Minibinder edits against a bacterial protein-tyrosine-phosphatase

The site on this bacterial protein-tyrosine-phosphatase posed a problem of mixed chemistry. It consisted mostly of loops, where exposed backbone groups and charged side chains lay among aromatic and aliphatic ones. A binder had to cover the greasy parts without leaving polar groups unpaired.

Target sequence: MKQEKIRLLFVCMGNICRSPSAEAVMKKIVEDRRLTDRIEIDSAGTIGYHAGERADSRMRAHASRRGYRLESLSRPVVTDDFYEFDMIIGMDDQNISDLKRKAPDWESVEKIHRMTDFSRHKTYDHVPDPYYGGDAGFELVLDLLEDACEGLLEHILSDEK

Starting binder, 67 residues: VKSIAELFTEFMAYLSEQANELAHRLARRAGDPELYKELQRFIQREAQRIREAFRRAYPDAKLPPFS

Predicted complex (target, then binder):
Amino acid sequence: MKQEKIRLLFVCMGNICRSPSAEAVMKKIVEDRRLTDRIEIDSAGTIGYHAGERADSRMRAHASRRGYRLESLSRPVVTDDFYEFDMIIGMDDQNISDLKRKAPDWESVEKIHRMTDFSRHKTYDHVPDPYYGGDAGFELVLDLLEDACEGLLEHILSDEK
Amino acid sequence: VKSIAELFTEFMAYLSEQANELAHRLARRAGDPELYKELQRFIQREAQRIREAFRRAYPDAKLPPFS
């Protein structure tokens, strides 16, 4: 039997800046490569405080200038995400730590990855929270995510044989 | 001592996390993934309504970003 889609979940704390940007960036790459029947993409937050909110308006503005539409609404990570997704990708050490605490078992912990581990250019070891970083912070997030998402796709395609 | 804003953040985080967990469990027990989507939309809409009510009642409270 042929395998179904690979399912990716991008995670940051609030699901209003980094993870909705990662979702949009990866969706565009997957769409441009005509892989939408092979790769499903979602995002969530380690805290549910922002549930129902759109992405931060400044993050949306920066992303829009690059052709990305951040349209998903914030939601918390739920236990079943660890069963439903093949890869769960955190933006920084705090996200990884929080995901490990939420994981229901050790098989689920093996699904947790760091976004920047897929970077083709290893200039950063995490995707920084842009909230207080001004315009440069939002631009840095998009730069890092574009590079890391391309590397992630290469990783996924190389594992398919 | 926690401020009103801090307590509200904890309330919203707890509420949305628990509601989403139960909504997913309910939809899975029913074998109905569309039910989960409907419940999730409901939870998200009510969360916004509660935030709007809080902002109206306590306009000077500064809510943390948690981005």
């Amino acid at each position: 039997m042929k395998q179904e889609k690979i399912r990716l979940l991008f995670v940051c704390m609030g699901n209003i800046c980094r993870s909705p940007s990662a979702e949009a960036v990866m969706k565009k790459i997957v769409e441009d490569r005509r892989l939408t029947d092979r790769i499903e993409i979602d995002s969530a937050g380690t805290i549910g405080y922002h549930a129902g909110e759109r992405a931060d308006s400044r993050m949306r503005a920066h992303a829009s200038r690059r052709g990305y539409r951040l349209e998903s609404l914030s939601r918390p990570v739920v236990t079943d995400d660890f069963y439903e997704f093949d890869m769960i990708i955190g933006m920084d050490d705090q996200n990884i730590s929080d995901l490990k605490r939420k994981a229901p078992d050790w098989e689920s912990v093996e699904k947790i990855h760091r976004m920047t581990d897929f970077s083709r250019h290893k200039t950063y070891d995490h995707v920084p929270d842009p909230y207080y970083g001004g315009d440069a912070g939002f631009e840095l997030v998009l730069d890092l995510l574009e590079d890391a998402c391309e590397g992630l796709l290469e990783h996924i395609l190389s594992d398919e044989k | 001592v926690k401020s009103i804003a801090e307590l509200f953040t904890e309330f919203m985080a707890y509420l949305s996390e628990q509601a989403n967990e139960l909504a997913h469990r309910l939809a899975r027990r029913a074998g109905d993934p569309e039910l989960y989507k409907e419940l999730q939309r409901f939870i998200q809409r009510e969360a916004q309504r509660i935030r709007e009510a809080f902002r109206r009642a306590y306009p000077d409270a500064k809510l943390p970003p948690f981005s």

The binder met the site with two helices and a C-terminal tail. Each mutant was made from the template, meaning the best design so far, and compared with it. All structures and binding effects here were computed estimates that only experiments could confirm.

1. R51S changed an arginine in the binder's second helix that hydrogen-bonded to the backbone of target Tyr49 and Ala51, lay against His50 and formed a salt bridge with Glu53. All told, the variant was predicted to bind much more weakly. No reliable complex emerged, probably because serine lacks both the reach and the charge for those interactions.

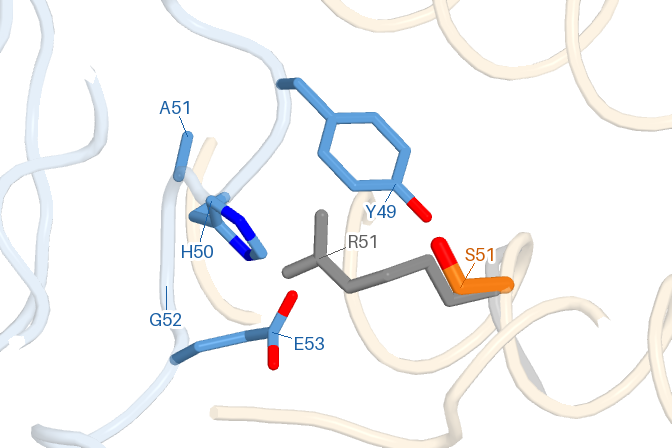
R51S overlaid on the template's pose near target Tyr49, His50, Ala51 and Glu53, with the old side chain gray, the new one orange and target residues blue. These views use one predicted model apiece and draw its polar contacts as dashes; some don't hold up in repeat predictions, and the text doesn't count them.

2. F66E replaced a tail phenylalanine whose ring rested on target Met13, Ile47 and Tyr49 while its backbone bonded to Gly14 and His50. The result was likely a far poorer binder than the template. Its position on the target was left uncertain. Burying a carboxylate in this hydrophobic patch would presumably be costly.

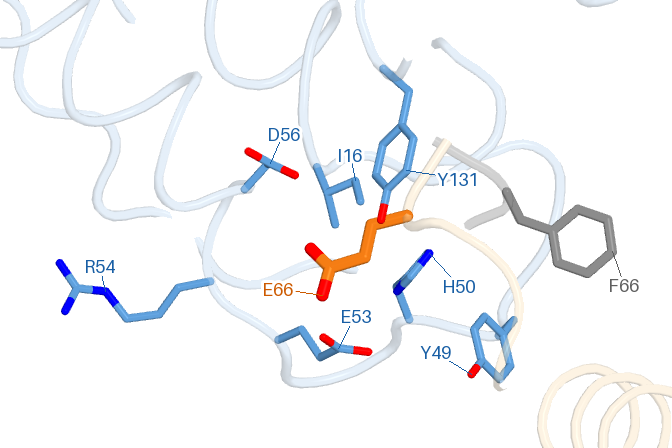
F66E overlaid on the template's pose near target Tyr49, His50 and Tyr131.

3. A13S altered a first-helix alanine that touched target Ile47. There was reason to expect binding to be neither stronger nor weaker, and the template stayed. The serine hydrogen-bonded to the backbone of target Tyr49, a gain perhaps offset by the cost of taking its hydroxyl out of water.

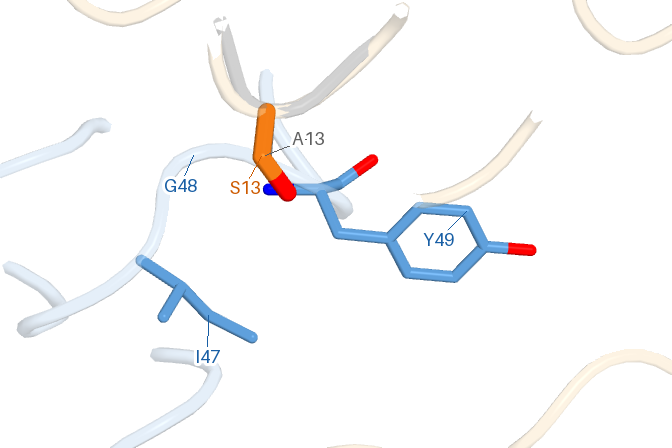
A13S beside target Ile47, Gly48 and Tyr49.

4. H24A shortened a first-helix histidine that lay against target Asp80 and hydrogen-bonded to it. Predicted binding went up, and the edit was carried forward. Alanine still touched the aspartate, without the hydrogen bond. That bond may have been worth little, with binder Arg28 already paired to Asp80, and alanine generally favors a helix.

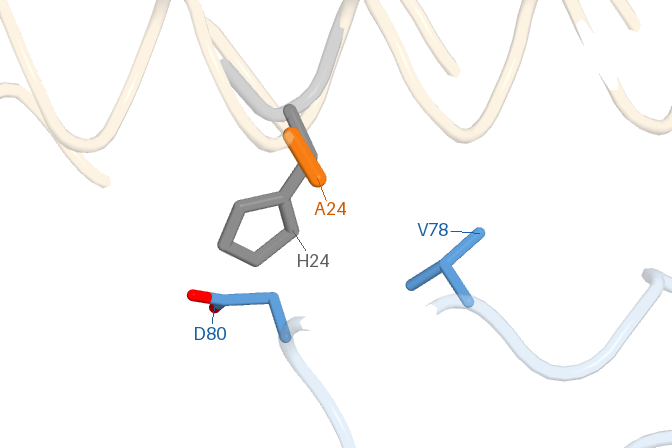
H24A beside target Val78 and Asp80.

5. E17V exchanged a first-helix glutamate that contacted target Ile47, Gly48 and Pro76 and hydrogen-bonded to the Gly48 backbone. This was a large predicted loss for binding. Valine reached only Pro76, while binder Ala13 lost touch with target Ile47 and binder Ser16 lost its bond to target Gly48. The short, branched side chain apparently loosened this whole stretch of the interface.

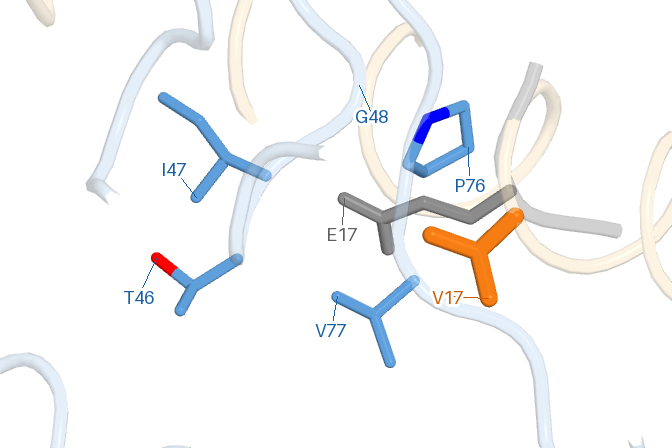
E17V beside target Ile47, Gly48 and Pro76.

6. R51L put leucine in place of the binder arginine that engaged the target loop from Tyr49 to Glu53. Overall, the variant was modelled as binding much more weakly, and it could not be placed with confidence. Leucine offers more bulk than serine but no charge or side-chain hydrogen bonds, which suggested that the guanidinium group was what mattered.

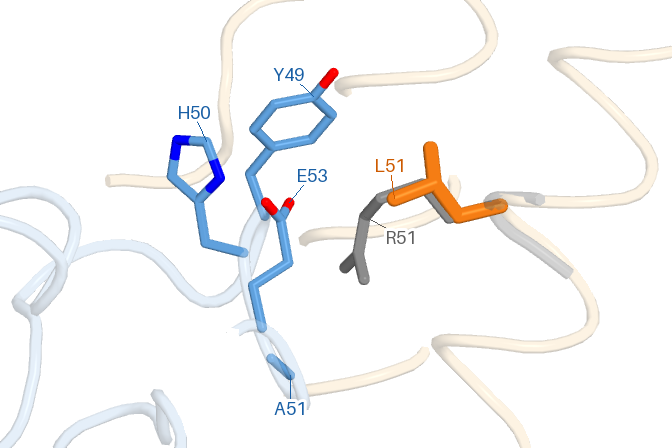
R51L overlaid on the template's pose near target Tyr49, His50, Ala51 and Glu53.

7. E21A trimmed a first-helix glutamate that sat against target Val78 and Thr79 and hydrogen-bonded to both the backbone and side chain of Thr79. This mutant was likely a far poorer binder than the template. No dependable binding geometry was found. A methyl group cannot replace those bonds, which probably secured this part of the helix.

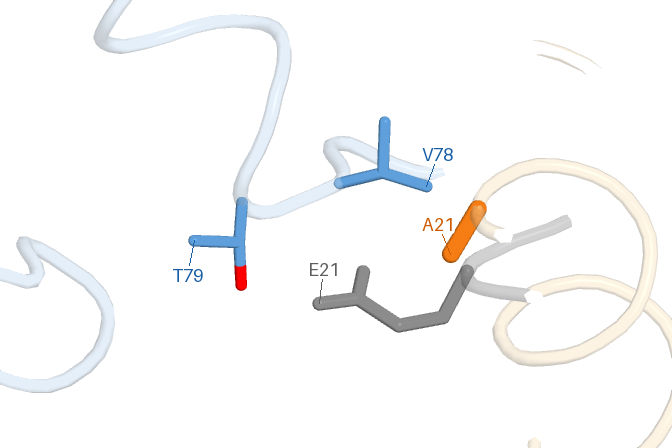
E21A beside target Val78 and Thr79.

8. N20Q lengthened a first-helix asparagine that touched target Pro76. There was reason to expect stronger binding, and the mutant became the template. Glutamine kept the proline contact and also reached target Val78. Its extra methylene seemed to let it cover more nonpolar surface while keeping a polar tip.

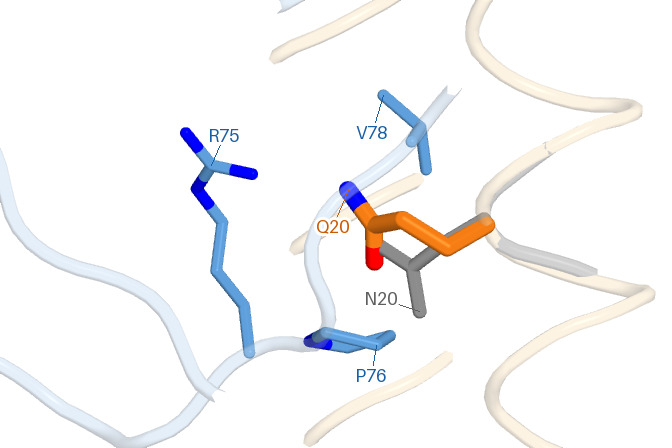
N20Q beside target Arg75, Pro76 and Val78.

9. R51L was tried on the updated template, again removing the arginine's bonds to the target backbone and to target Glu53. Computed binding fell sharply, with no trustworthy pose. The added contact at binder position 20 evidently could not compensate.

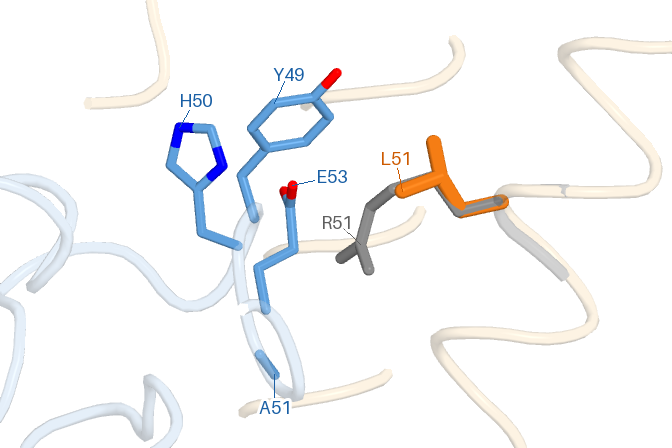
R51L overlaid on the updated template's pose near target Tyr49, His50, Ala51 and Glu53.

10. S16T added a methyl group to a first-helix serine that hydrogen-bonded to the backbone of target Gly48. The edit was predicted to be roughly binding-neutral and was not kept. Threonine preserved the bond and brushed target Gly48 and Ala51. The shared hydroxyl probably mattered more than the added contact.

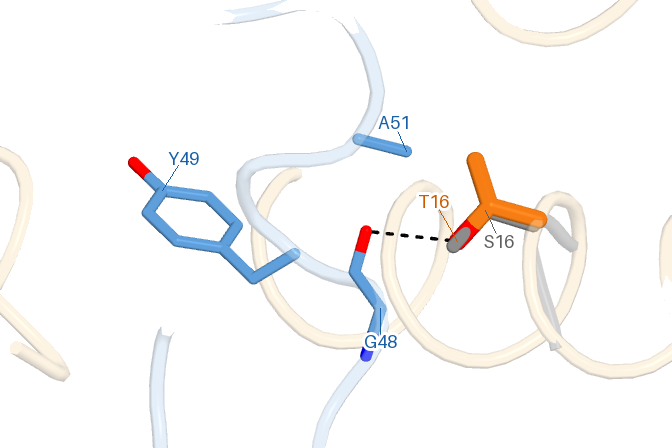
S16T beside target Gly48, Tyr49 and Ala51.

11. F8E replaced a first-helix phenylalanine that only grazed target Tyr49. On balance, the variant was expected to bind much more weakly, and no convincing complex formed in the model. So slight a contact did not explain the loss. The ring may instead have supported the binder's own fold.

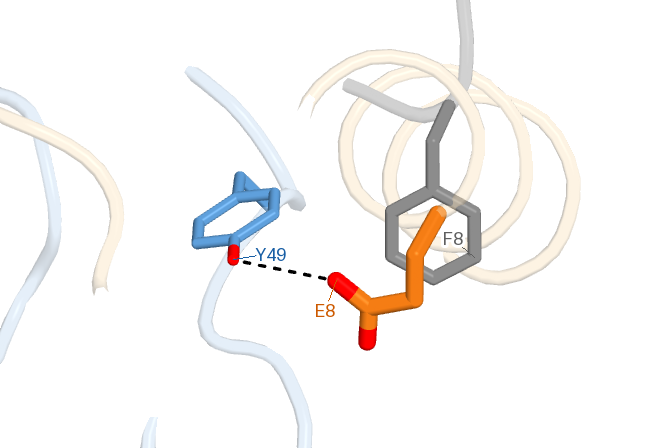
F8E beside target Tyr49.

12. Q20W+Q40Y introduced aromatic rings on both helices. Binder Gln20 had rested on target Pro76 and Val78, while binder Gln40 had scarcely reached target Arg75. The pair likely made a far poorer binder than the template. The pose became uncertain, possibly through crowding, though neither edit could be blamed individually.

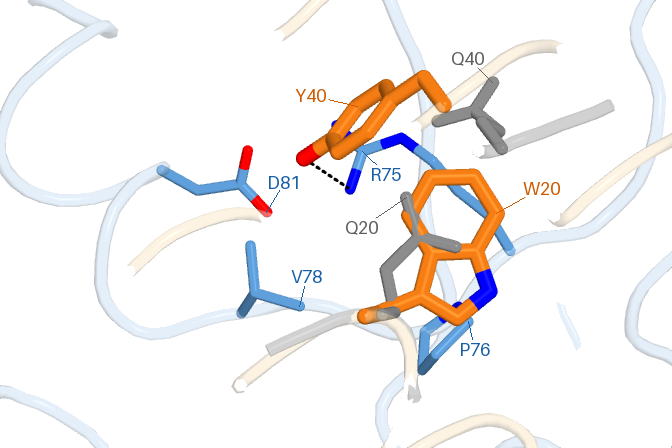
Q20W+Q40Y beside target Arg75, Pro76, Val78 and Asp81.

13. Q40M+Q44Y changed two second-helix glutamines. Binder Gln40 lay at the fringe of target Arg75, whereas binder Gln44 contacted target Gly52 and Leu73 and hydrogen-bonded to the Ser74 backbone. There was reason to expect much weaker binding. No well-defined complex resulted. Swapping the bonded amide at position 44 for a bulky ring was a plausible cause, but position 40 had changed in this mutant and the previous one, so its role stayed unresolved.

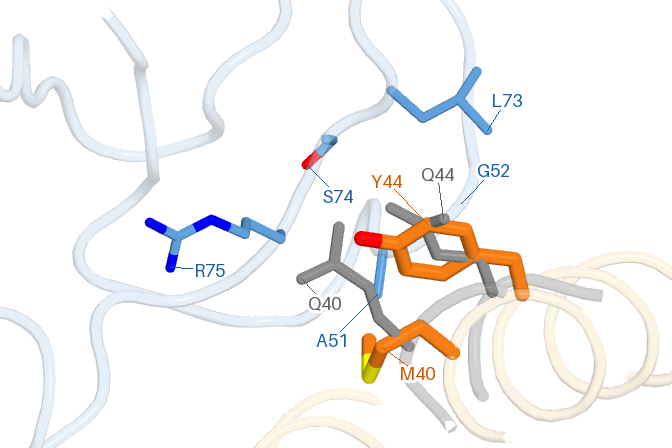
Q40M+Q44Y beside target Gly52, Leu73, Ser74 and Arg75.

14. F66Y added a hydroxyl to the tail ring that lay on target Met13, Ile47 and Tyr49. Predicted binding stayed about the same, and the template was retained. Tyrosine kept those contacts and the backbone bonds to target Gly14 and His50. The patch seemed to tolerate a hydroxyl as long as a hydrophobic body came with it.

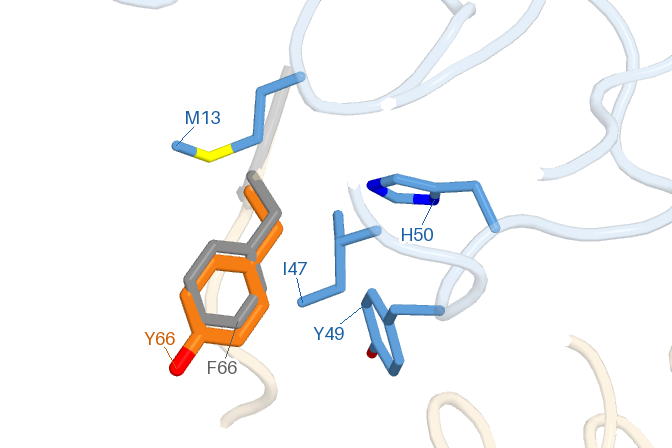
F66Y beside target Met13, Ile47, Tyr49 and His50.

15. M12V shortened a first-helix methionine that leaned on target Tyr49. The edit was about neutral for computed binding and was set aside. Valine still touched the tyrosine, and contacts appeared between binder Gln40 and target Arg75 and between binder Arg51 and target Tyr49. A smaller nonpolar group apparently sufficed here.

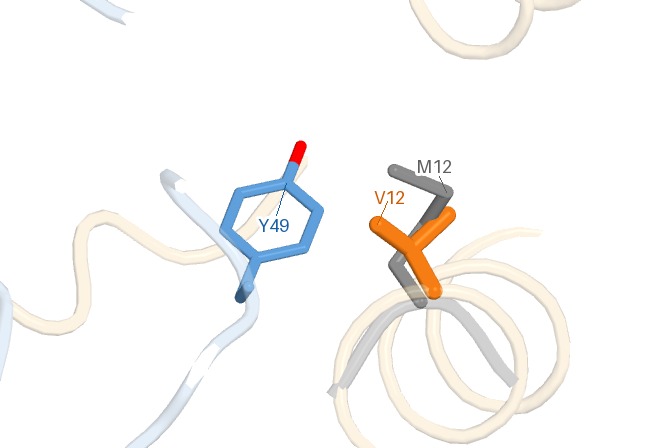
M12V beside target Tyr49.

16. S16D placed a carboxylate where the binder's serine had hydrogen-bonded to the backbone of target Gly48. Taken as a whole, the variant was predicted to bind much more weakly. It had no reliable placement on the target. Unlike serine and threonine, charged aspartate cannot donate a hydrogen bond, and it may have been repelled by backbone carbonyls.

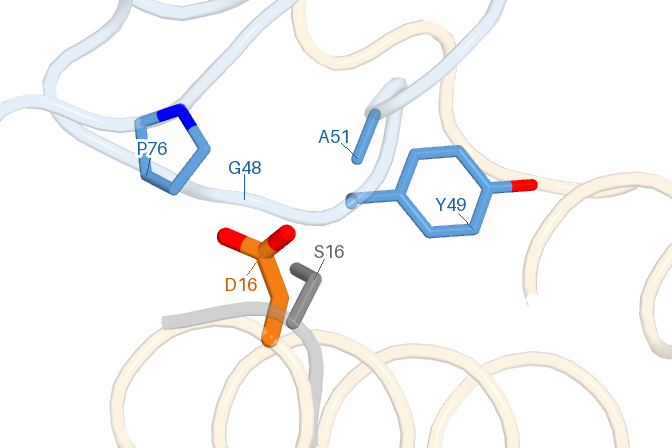
S16D overlaid on the template's pose near target Gly48, Tyr49, Ala51 and Pro76.

17. P65V+F66L altered adjacent tail residues. Binder Pro65 had touched target Tyr131 and Tyr132, binder Phe66 had covered target Met13, Ile47 and Tyr49, and both had made backbone bonds to target His50. This was likely a better binder than the template, and both edits were kept. The His50 bonds survived, valine still met Tyr131 and leucine covered the same hydrophobic patch. The Tyr132 contact and the backbone bond from position 66 to target Gly14 were lost, while binder Pro64 gained contact with target Tyr49. The tail may have settled more comfortably, but the contacts did not clearly explain the gain, and neither edit was tested alone.

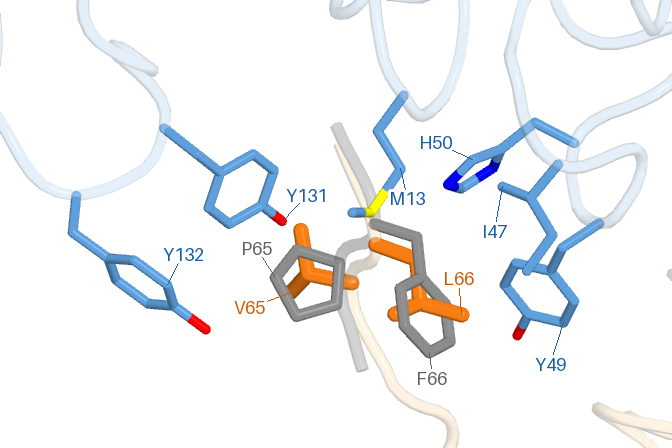
P65V+F66L beside target Met13, Ile47, Tyr49, His50, Tyr131 and Tyr132.

The best design overall carried N20Q+H24A+P65V+F66L. It had a confidently modelled interface and was predicted to bind far better than the start.

Final binder: VKSIAELFTEFMAYLSEQAQELAARLARRAGDPELYKELQRFIQREAQRIREAFRRAYPDAKLPVLS

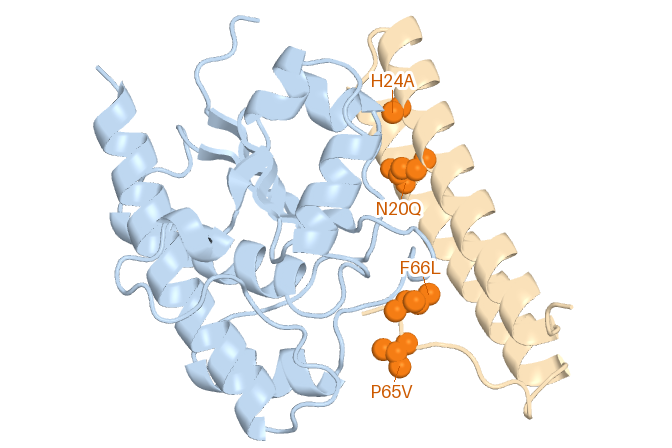
The final complex, with the target pale blue, the binder pale orange and side chains that differ from the start shown as orange spheres.

For this target, the predictions favored polar side chains able to reach its loop backbone. On the binder, these were Arg51 for target Tyr49, Ala51 and Glu53, Glu17 for target Gly48, Glu21 for target Thr79, and a small hydroxyl residue at position 16, also for target Gly48. Glutamine suited binder position 20, over target Pro76 and Val78, and alanine suited position 24, beside target Asp80. Position 66 favored a hydrophobic side chain against target Met13, Ile47 and Tyr49, with the best result coming from leucine together with Val65. Positions 12 and 13 accepted conservative changes.

Binder Gln44 also bonded to the target backbone but was never changed alone. Binder Arg28 and Ser67, which engaged target Asp80 and Asp129 respectively, went untested. The predictions argued against shortening Glu17, Glu21 or Arg51, against acidic residues at binder positions 8, 16 and 66, and against the bulky pairs tried at positions 20 and 40 or 40 and 44.